The target was a CBS domain-containing protein from Halobacteria, possibly a single domain of it, with this sequence: MMDIFVARLMSSDVRTVSPDTLVENAAQIMLEHDIGSVVVVDEENQLVGILTTTDFVKIVAEQKPKDQTPVSKYMSTNCITASAQDSIEDVAHSMIEHGFHHMPVVNDEEGVIGMITTTDLTAYLSDSSSVSISN

The starting binder was a 78-residue minibinder: SRSEYIKFLLKFLQLMAEGYRKIKRFVRRLMKKDKVSKEDYKEIKEILKEMAEMKEEQKKFAEEFRKERERRRRRRRF

Predicted structure:
């Protein structure tokens, strides 16, 4: 029914870092922009991984020095991605099925072109209908 | 109906977002601190336990979604 595509809801101003970026620098980016993840890319803007807020829980728990630890040590490399032409219903299903809150949006030519989140989807769907907490 | 399926999706997305928002808020508080206290480490251990429980609950929801999606495909196959 709703043929709304990722391109319509995604953020094109995605924040990227290199694998060698230190965790404290990634944290600063996340704080400054009020975001829950940064995407890790290579020199050609191709997806290498994603570092999320939950990764910082582990970093602090393991007492790693944030000013000496590269993001590559803690980033997730087994990423599920979306294309700009995917439907938002398929993306929602994928997020629920795999438990992901962030999906990088990629294409073959440009690499990482955006990000779509559970917050993006819930905000959109809430605007089009009245929503109640589960029965 | 399609409306009921969308409400079902939204319900689980909201639960996921709410759980994640709580963890995000806690982590942001820690990122702003110069030093992490012993009380903070106790809270971190509790959050890690809560994250593991949420992951198990999410797996159960994912299975329910897979089963529901399969039922709908069987009933509406062309």
């Amino acid at each position: 029914m709703m043929d709304i595509f990722v391109a319509r809801l995604m953020s094109s101003d995605v924040r990227t870092v290199s694998p060698d970026t230190l965790v404290e620098n990634a944290a600063q980016i996340m704080l400054e922009h009020d975001i829950g993840s940064v995407v890790v890319v290579d020199e050609e803007n191709q997806l290498v991984g994603i570092l999320t807020t939950t990764d910082f829980v582990k970093i602090v728990a393991e007492q790693k020095p944030k000013d000496q630890t590269p993001v590559s040590k803690y980033m997730s490399t087994n990423c599920i991605t979306a294309s700009a032409q995917d439907s938002i219903e398929d993306v929602a299903h994928s997020m629920i099925e795999h438990g992901f809150h962030h999906m990088p949006v990629v294409n073959d030519e440009e690499g990482v072109i955006g990000m779509i989140t559970t917050t993006d989807l819930t905000a959109y769907l809430s605007d089009s209908s009245s929503v109640s907490i589960s029965n | 109906s399609r409306s009921e399926y969308i409400k079902f999706l939204l319900k689980f997305l909201q639960l996921m977002a709410e759980g994640y928002r709580k963890i995000k808020r806690f982590v942001r508080r820690l990122m702003k601190k110069d030093k992490v206290s012993k009380e903070d480490y106790k809270e971190i251990k509790e959050i890690l336990k809560e994250m593991a429980e949420m992951k198990e609950e999410q797996k159960k929801f994912a299975e329910e979604f897979r089963k529901e999606r399969e039922r709908r495909r069987r009933r509406r196959r062309f």

Nothing here was measured at the bench; the structures and the effects on binding were all predicted by computation.

The binder laid two helices, joined by a loop, across a largely helical site. At one end, the target offered His93, Ile96, Thr122 and Leu125 to the early part of binder helix 1 and the late part of helix 2. Target His101 lay near the middle. At the other end, target Leu31, Phe56, Val57 and Val60 met the residues in and around the binder's loop. Each new design was made from the best one so far, the working design, and compared with it.

Arg69→Lys, in helix 2, was predicted to be harmless. The arginine had formed a salt bridge with target Asp90 and both hydrogen-bonded to and rested against target His93. Lysine kept the positive charge but only grazed that histidine. Since losing these polar contacts made little difference, they probably contributed little, and the starting sequence remained the working design.

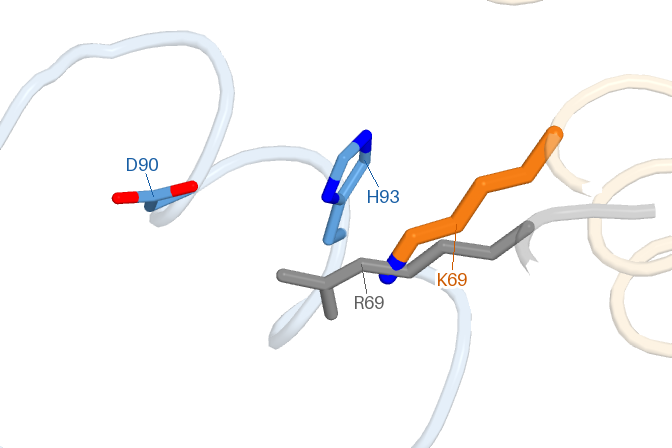
Arg69→Lys is shown with target Asp90 and His93, with the old side chain in gray, the new one in orange and the target's residues in blue. Throughout, dashed lines are the polar contacts of just the one model drawn; the text follows the consensus of the predictions, so the two can differ.

In helix 1, Leu10→Met was also predicted to be harmless. Leucine had lain against target Thr122 and Leu125, and the longer, more flexible methionine kept both and reached Ser126 as well. That extra reach brought no clear benefit, so leucine stayed.

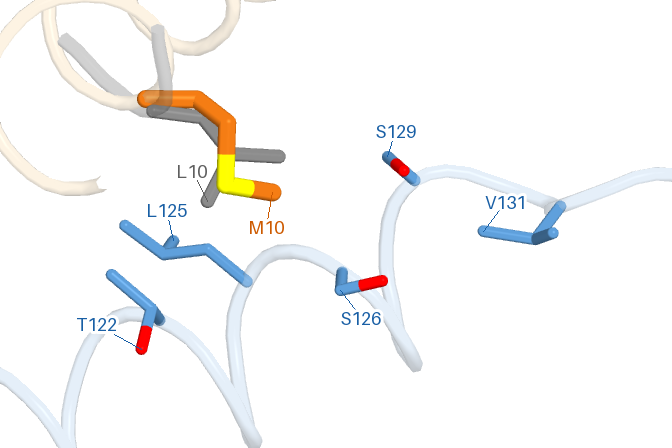
Leu10→Met is shown with target Thr122, Leu125, Ser126, Ser129 and Val131.

The loop mutation Val36→Tyr was predicted to be very helpful. Both side chains sat against target Val60, and the new contacts appeared elsewhere: binder Leu9 with target Glu89, binder Val27 with target Val57, and binder Met31 with target Met30. A broad aromatic ring may have covered Val60 better than a small branched side chain could, and helped seat helix 1. This became the working design.

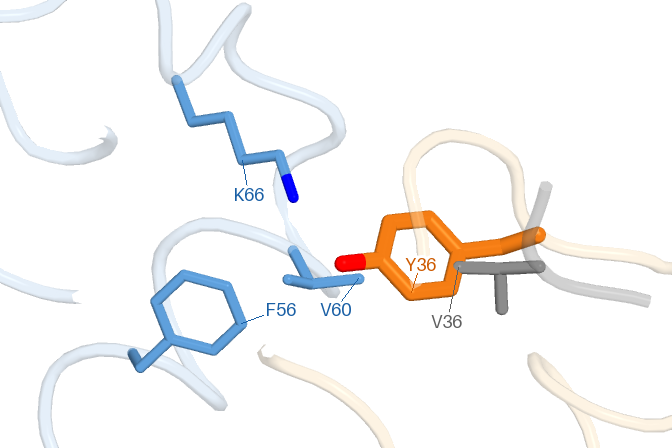
Val36→Tyr is shown with target Phe56, Val60 and Lys66.

Tyr20→Asn + Met31→Asp + Ile44→Met, spanning both helices, was predicted to be very harmful and was dropped. The binder could no longer be placed reliably on the target. Previously, its Tyr20 had hydrogen-bonded to target Thr53 and leaned on His101 and His102, while its Ile44 had covered target Val60 and Ala61. Binder Met31 had nestled among target Ala27, Met30, Leu31, Thr53 and Phe56. Burying a charged aspartate in that mostly nonpolar patch would plausibly be costly, though the three effects could not be separated.

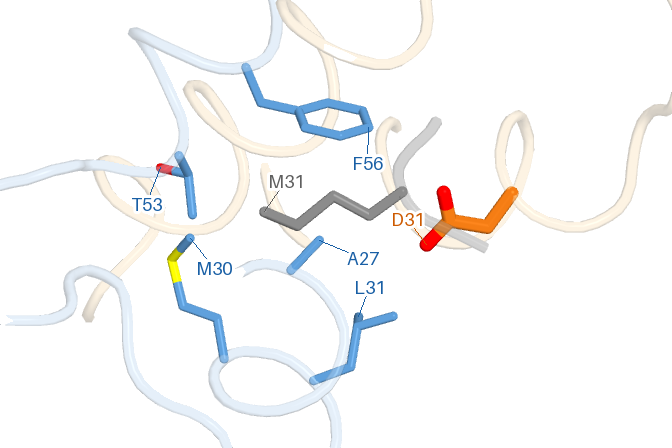
Met31→Asp is laid onto the earlier design's pose, among target Ala27, Met30, Leu31, Thr53 and Phe56.

At the end of helix 1, Lys32→Arg was predicted to be neutral. Either residue rested on target Leu31. Both carry a positive charge at the end of a hydrocarbon stem, and that shared stem probably supplied what the leucine needed. Lysine was retained.

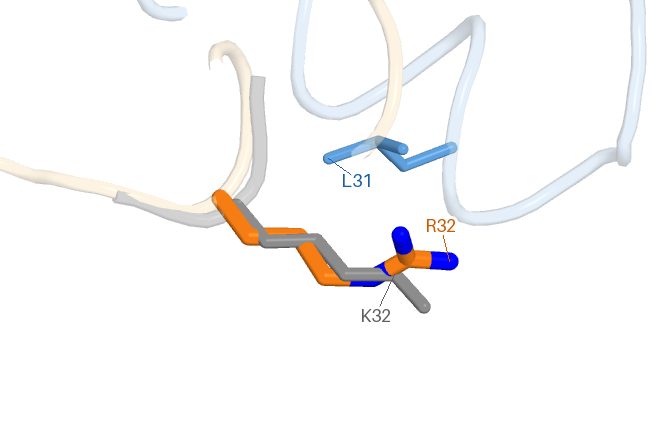
Lys32→Arg is shown beside target Leu31.

The prediction for Leu9→Ile, in helix 1, was again harmless. Leucine had pressed against target Glu89 and Ala92, whereas isoleucine, which branches closer to the backbone, only brushed target Ala92, His93, Ile96 and Leu125. Binder Ile6 lost target Leu125, but binder Ala17 and Lys24 picked up target Thr118 and Ile35, respectively. The gains and losses may have cancelled, and the mutation was not kept.

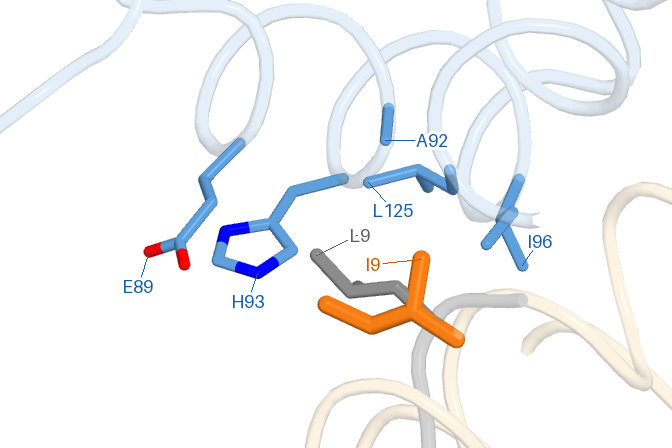
Leu9→Ile is shown with target Glu89, Ala92, His93, Ile96 and Leu125.

Arg75→Glu, a charge reversal near the end of helix 2, was predicted to be harmless. Neither side chain made a lasting contact with the target, which probably explained why the sign of the charge mattered so little. The working design stayed as it was.

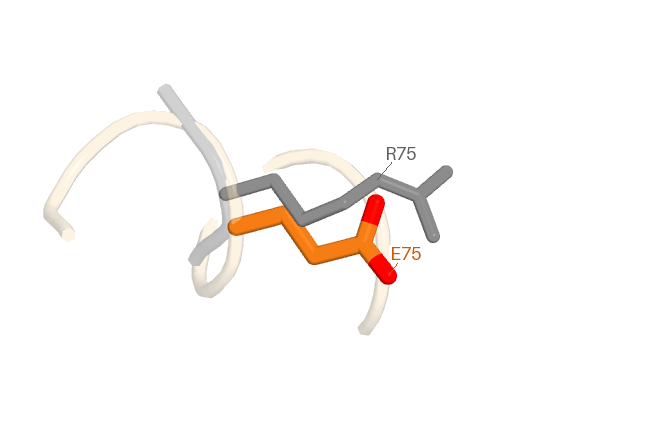
Arg75→Glu is shown with no target residue near enough to draw.

Tyr36→Val + Ala62→Glu + Phe65→Lys was predicted to be strongly harmful. In helix 2, Phe65 had covered target His93, Ile96 and Glu97, and the lysine found no stable partner. Binder Ala62 had sat against target Glu97, while its replacement only skimmed target Ile96. Losing a ring and bringing two acids together could both have hurt. However, the loop mutation, although it still reached target Val60, undid a large earlier gain and might alone have explained much of the decline. The design was discarded.

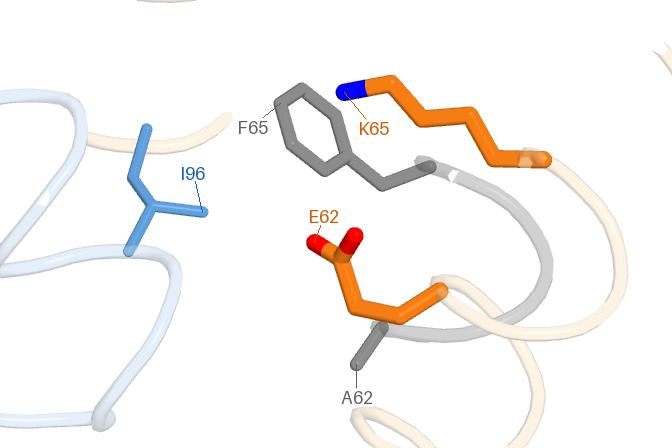
Phe65→Lys and Ala62→Glu are shown near target Ile96, with the old binder laid onto the new pose.

Three helix 1 mutations, Leu9→Asn + Tyr20→Thr + Leu30→Trp, were together predicted to be very harmful. No dependable bound arrangement emerged, so only the old contacts offered clues. Binder Leu9 had touched target Glu89 and Ala92, binder Tyr20 had engaged target Thr53, His101 and His102, and binder Leu30 had just reached target Phe56. Two polar replacements removed nonpolar surface, and the bulky tryptophan may have crowded the interface. None could be blamed individually, and none was kept.

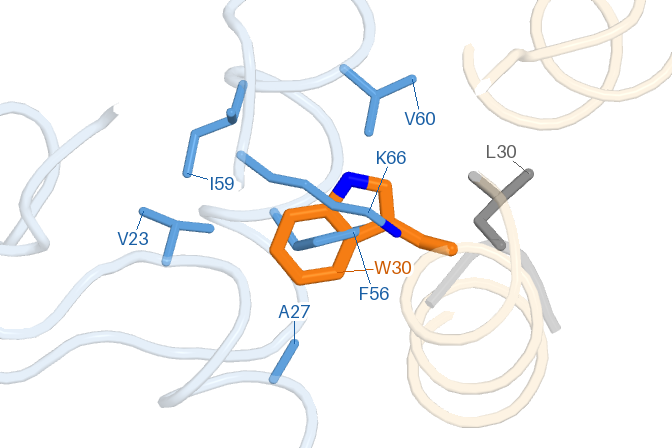
Leu30→Trp is laid onto the earlier design's pose, near target Val23, Ala27, Phe56, Ile59, Val60 and Lys66.

For Leu13→Tyr + Tyr20→His + Asp34→Tyr, the predicted effect was severely harmful, again without a trustworthy model of the complex. In helix 1, Leu13 had fitted among target Ala92, Ile96 and Leu121, a nonpolar spot that might not accommodate a larger ring bearing a hydroxyl. The design also replaced the tyrosine facing target Thr53 and His101, and a loop aspartate that had lightly touched target Lys66. The cause therefore remained open, and the working design stood.

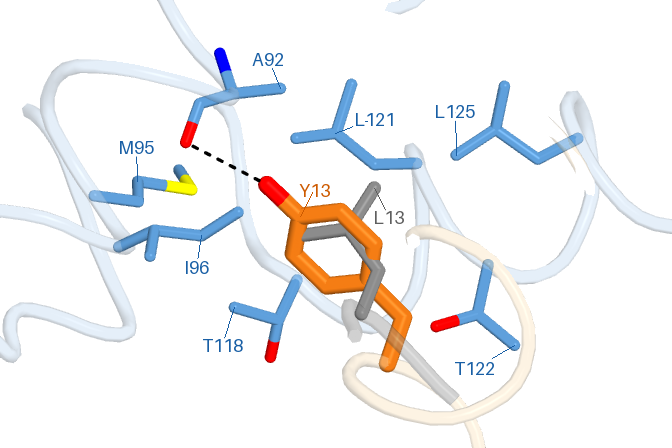
Leu13→Tyr is shown among target residues including Ala92, Met95, Ile96, Leu121 and Leu125.

Ala17→Lys + Val27→Ala + Lys45→His was predicted to be helpful. In helix 1, Val27 had contacted target Thr53, Phe56 and Val57, and alanine kept only Thr53. Meanwhile, binder Ile23 gained target Thr54 and binder Leu30 gained target Val57 and Val60, although binder Arg28 lost its hydrogen bonds to the backbone of target Met30 and Leu31, and its packing against the latter.

Binder position 17 made only glancing contacts around target His101 and Thr122 before and after, and position 45, in helix 2, had no regular partner either way. A smaller residue at 27 may have let helix 1 settle differently, but no design tested it alone. All three mutations entered the working design.

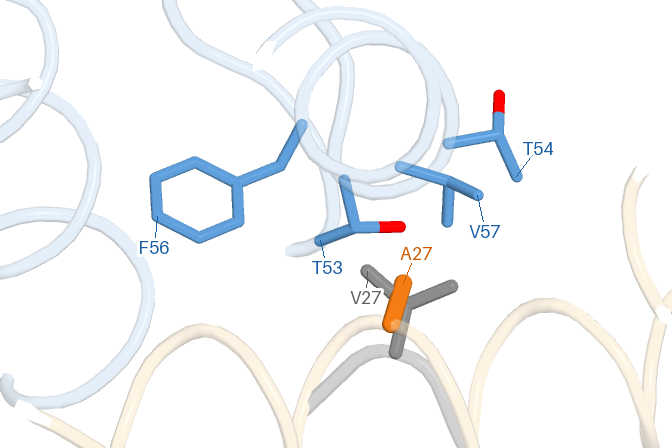
Val27→Ala is shown with target Thr53, Thr54, Phe56 and Val57.

On its own, Tyr20→Ala in the middle of helix 1 was predicted to be harmless. By this stage the tyrosine rested only on target His101, which alanine scarcely reached. Elsewhere, binder Gln14 gained target Thr122, binder Met51 gained target Lys58, and binder Leu48 traded target Val57 for Ala61. The ring thus appeared dispensable here. That argued for caution in blaming position 20 for the earlier triple mutants, although those had used other replacements in another background. Tyrosine stayed.

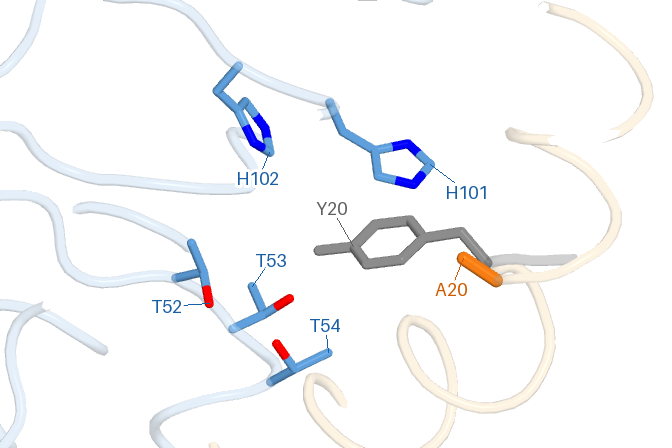
Tyr20→Ala is shown with target Thr52, Thr53, Thr54, His101 and His102.

Met51→Leu, in helix 2, came out as neutral in the prediction and was not adopted. The side chain's contact moved from target Val57 to Thr54. Among other shifts, binder Tyr5 and Leu9 gained target His93, while binder Ile23 lost target Thr54 and binder Leu30 lost target Val60. Exchanging one nonpolar residue for another seemed to redistribute the packing without improving it.

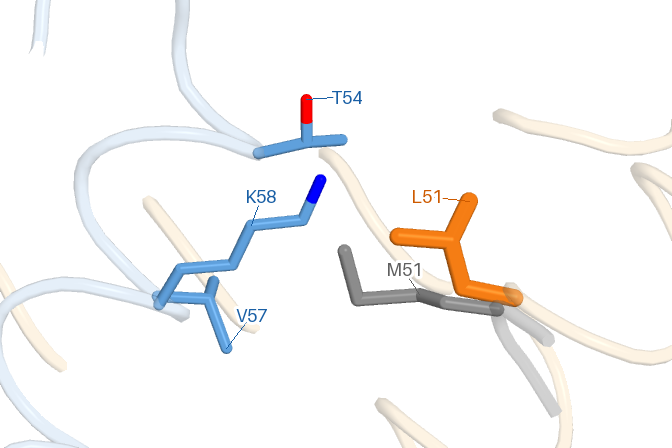
Met51→Leu is shown with target Thr54, Val57 and Lys58.

Near the start of helix 2, Tyr41→Leu was predicted to be harmless. Tyrosine had lain across target Val60 and Gln63, and leucine held on to neither. Binder Leu13 and Met16 also slipped off target Ile96, while binder Leu13 gained target Thr118 and the backbone of binder Leu30 hydrogen-bonded to target Lys66. The contacts did not fully explain why those losses were tolerated. The working design kept its tyrosine.

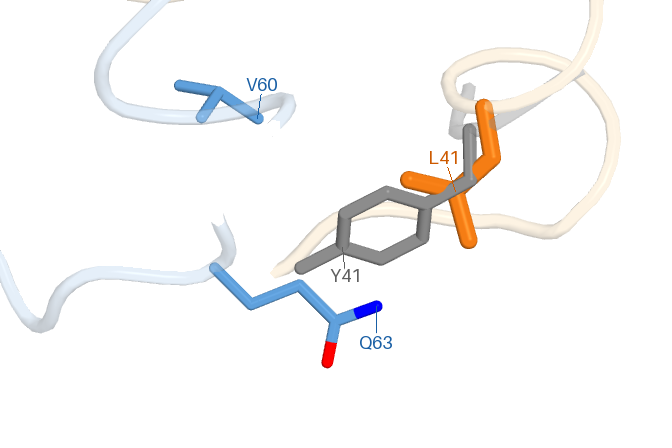
Tyr41→Leu is shown with target Val60 and Gln63.

Taken together, Leu9→Phe + Lys24→Arg + Tyr36→Phe were predicted to be harmless. Binder position 9 exchanged target Glu89 for the nonpolar Ala92, Ile96, Leu121 and Leu125. Yet binder Leu13 lost target Ile96 and Leu121, so the ring may simply have taken over a neighbor's place. Arginine at 24, like lysine, hardly touched the target near Thr53. In the loop, phenylalanine still covered target Val60, suggesting that the ring mattered more than the hydroxyl, though the other mutations could have masked a difference. None was carried forward.

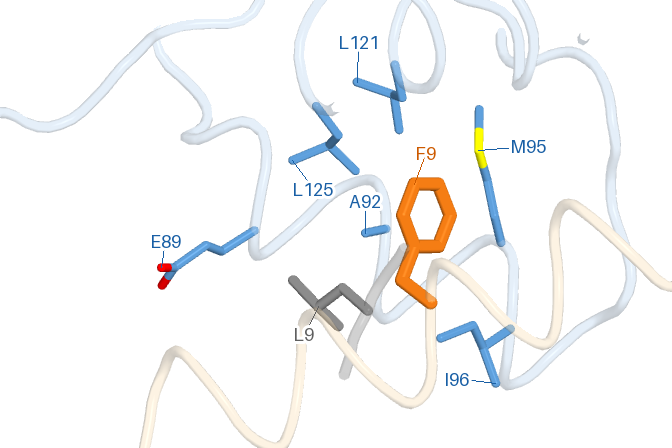
Leu9→Phe is shown with target Glu89, Ala92, Met95, Ile96, Leu121 and Leu125.

Arg28→Pro + Tyr41→His + Phe65→Trp was predicted to be very harmful. Binder Arg28 had made a salt bridge to target Asp34 and a hydrogen bond to the backbone of target Ile35, whereas proline merely touched target Leu31. Proline also lacks the backbone hydrogen that a helix relies on, so it may have distorted helix 1. In helix 2, histidine at 41 kept only target Gln63, and tryptophan at 65 kept only target His93. Proline was a natural suspect, but all three positions lost partners. The design was set aside.

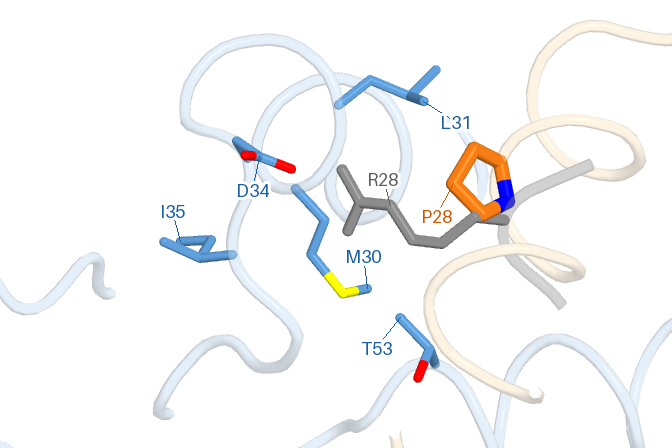
Arg28→Pro is shown with target Met30, Leu31, Asp34, Ile35 and Thr53.

Back in helix 1, Leu10→Phe was predicted to be helpful. Leucine by now contacted target Thr122, Leu125 and Ser126, and phenylalanine had the same partners. Farther away, binder Arg28 gained target Thr53, the backbone of binder Leu30 hydrogen-bonded to target Lys66, and binder Gln58 hydrogen-bonded to the backbone of target Glu97. Methionine had reached the same patch without benefit in an earlier background, so the broad, rigid ring may have offered a closer fit. The mutation joined the working design.

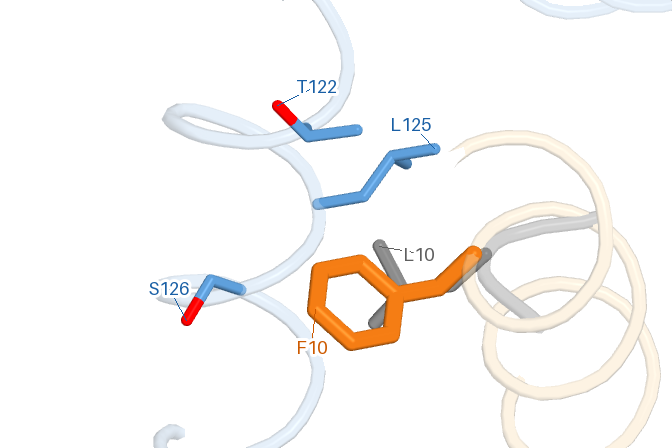
Leu10→Phe is shown with target Thr122, Leu125 and Ser126.

Arg69→Lys, repeated in this new background, was once more predicted to be harmless. The helix 2 arginine now formed its salt bridge with target Glu97, and lysine preserved it. Either positive side chain seemed adequate, and arginine remained.

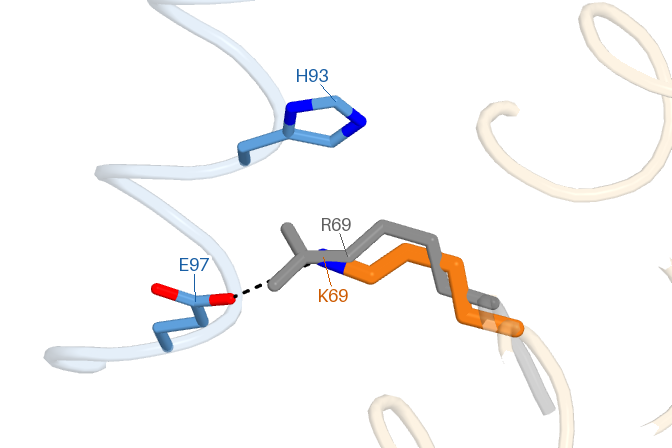
Arg69→Lys is shown with target His93 and Glu97.

The best design overall carried Leu10→Phe + Ala17→Lys + Val27→Ala + Val36→Tyr + Lys45→His. It was predicted to be far better than the start, and its interface was modelled with confidence.

Its sequence was: SRSEYIKFLFKFLQLMKEGYRKIKRFARRLMKKDKYSKEDYKEIHEILKEMAEMKEEQKKFAEEFRKERERRRRRRRF

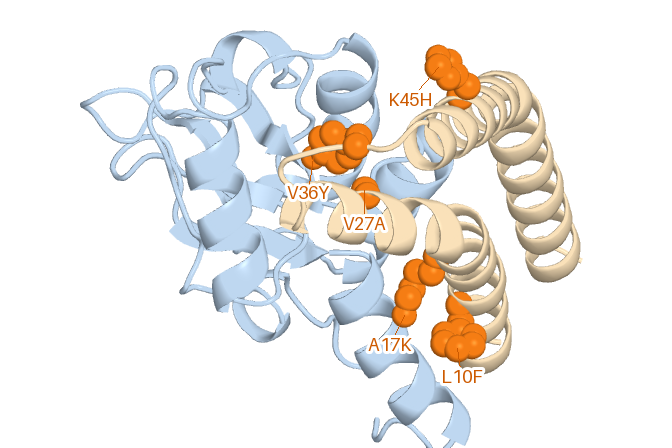
The whole final complex is shown with the target in pale blue, the binder in pale orange and the side chains that differ from the start as orange spheres.

For this target, the predictions favored nonpolar coverage at both ends of the site. The clearest evidence was for two aromatic residues, each helpful as a single mutation: tyrosine at binder position 36, over target Val60 and ultimately hydrogen-bonded to target Lys66, and phenylalanine at position 10, against target Thr122, Leu125 and Ser126. Around them, the favored model placed binder Phe12, Leu13, Met16 and Phe65 on target Ile96, binder Met31 in the patch around target Phe56, and binder Leu30, Ile44 and Leu48 along the stretch bearing target Val57 and Val60. Binder Arg28 paired with target Asp34, and binder Gln58 bonded to the target's backbone. Those supporting roles were never tested singly, and alanine at binder position 27 was favored only as part of a group.

The predictions tolerated conservative swaps at binder positions 9, 32, 51 and 69, smaller residues at 20 and 41, and a charge reversal at 75. They disfavored combinations that put charge at binder positions 31, 62 or 65, large rings at 13 or 30, or proline at 28, which made those the changes to avoid, even though none was isolated as the cause.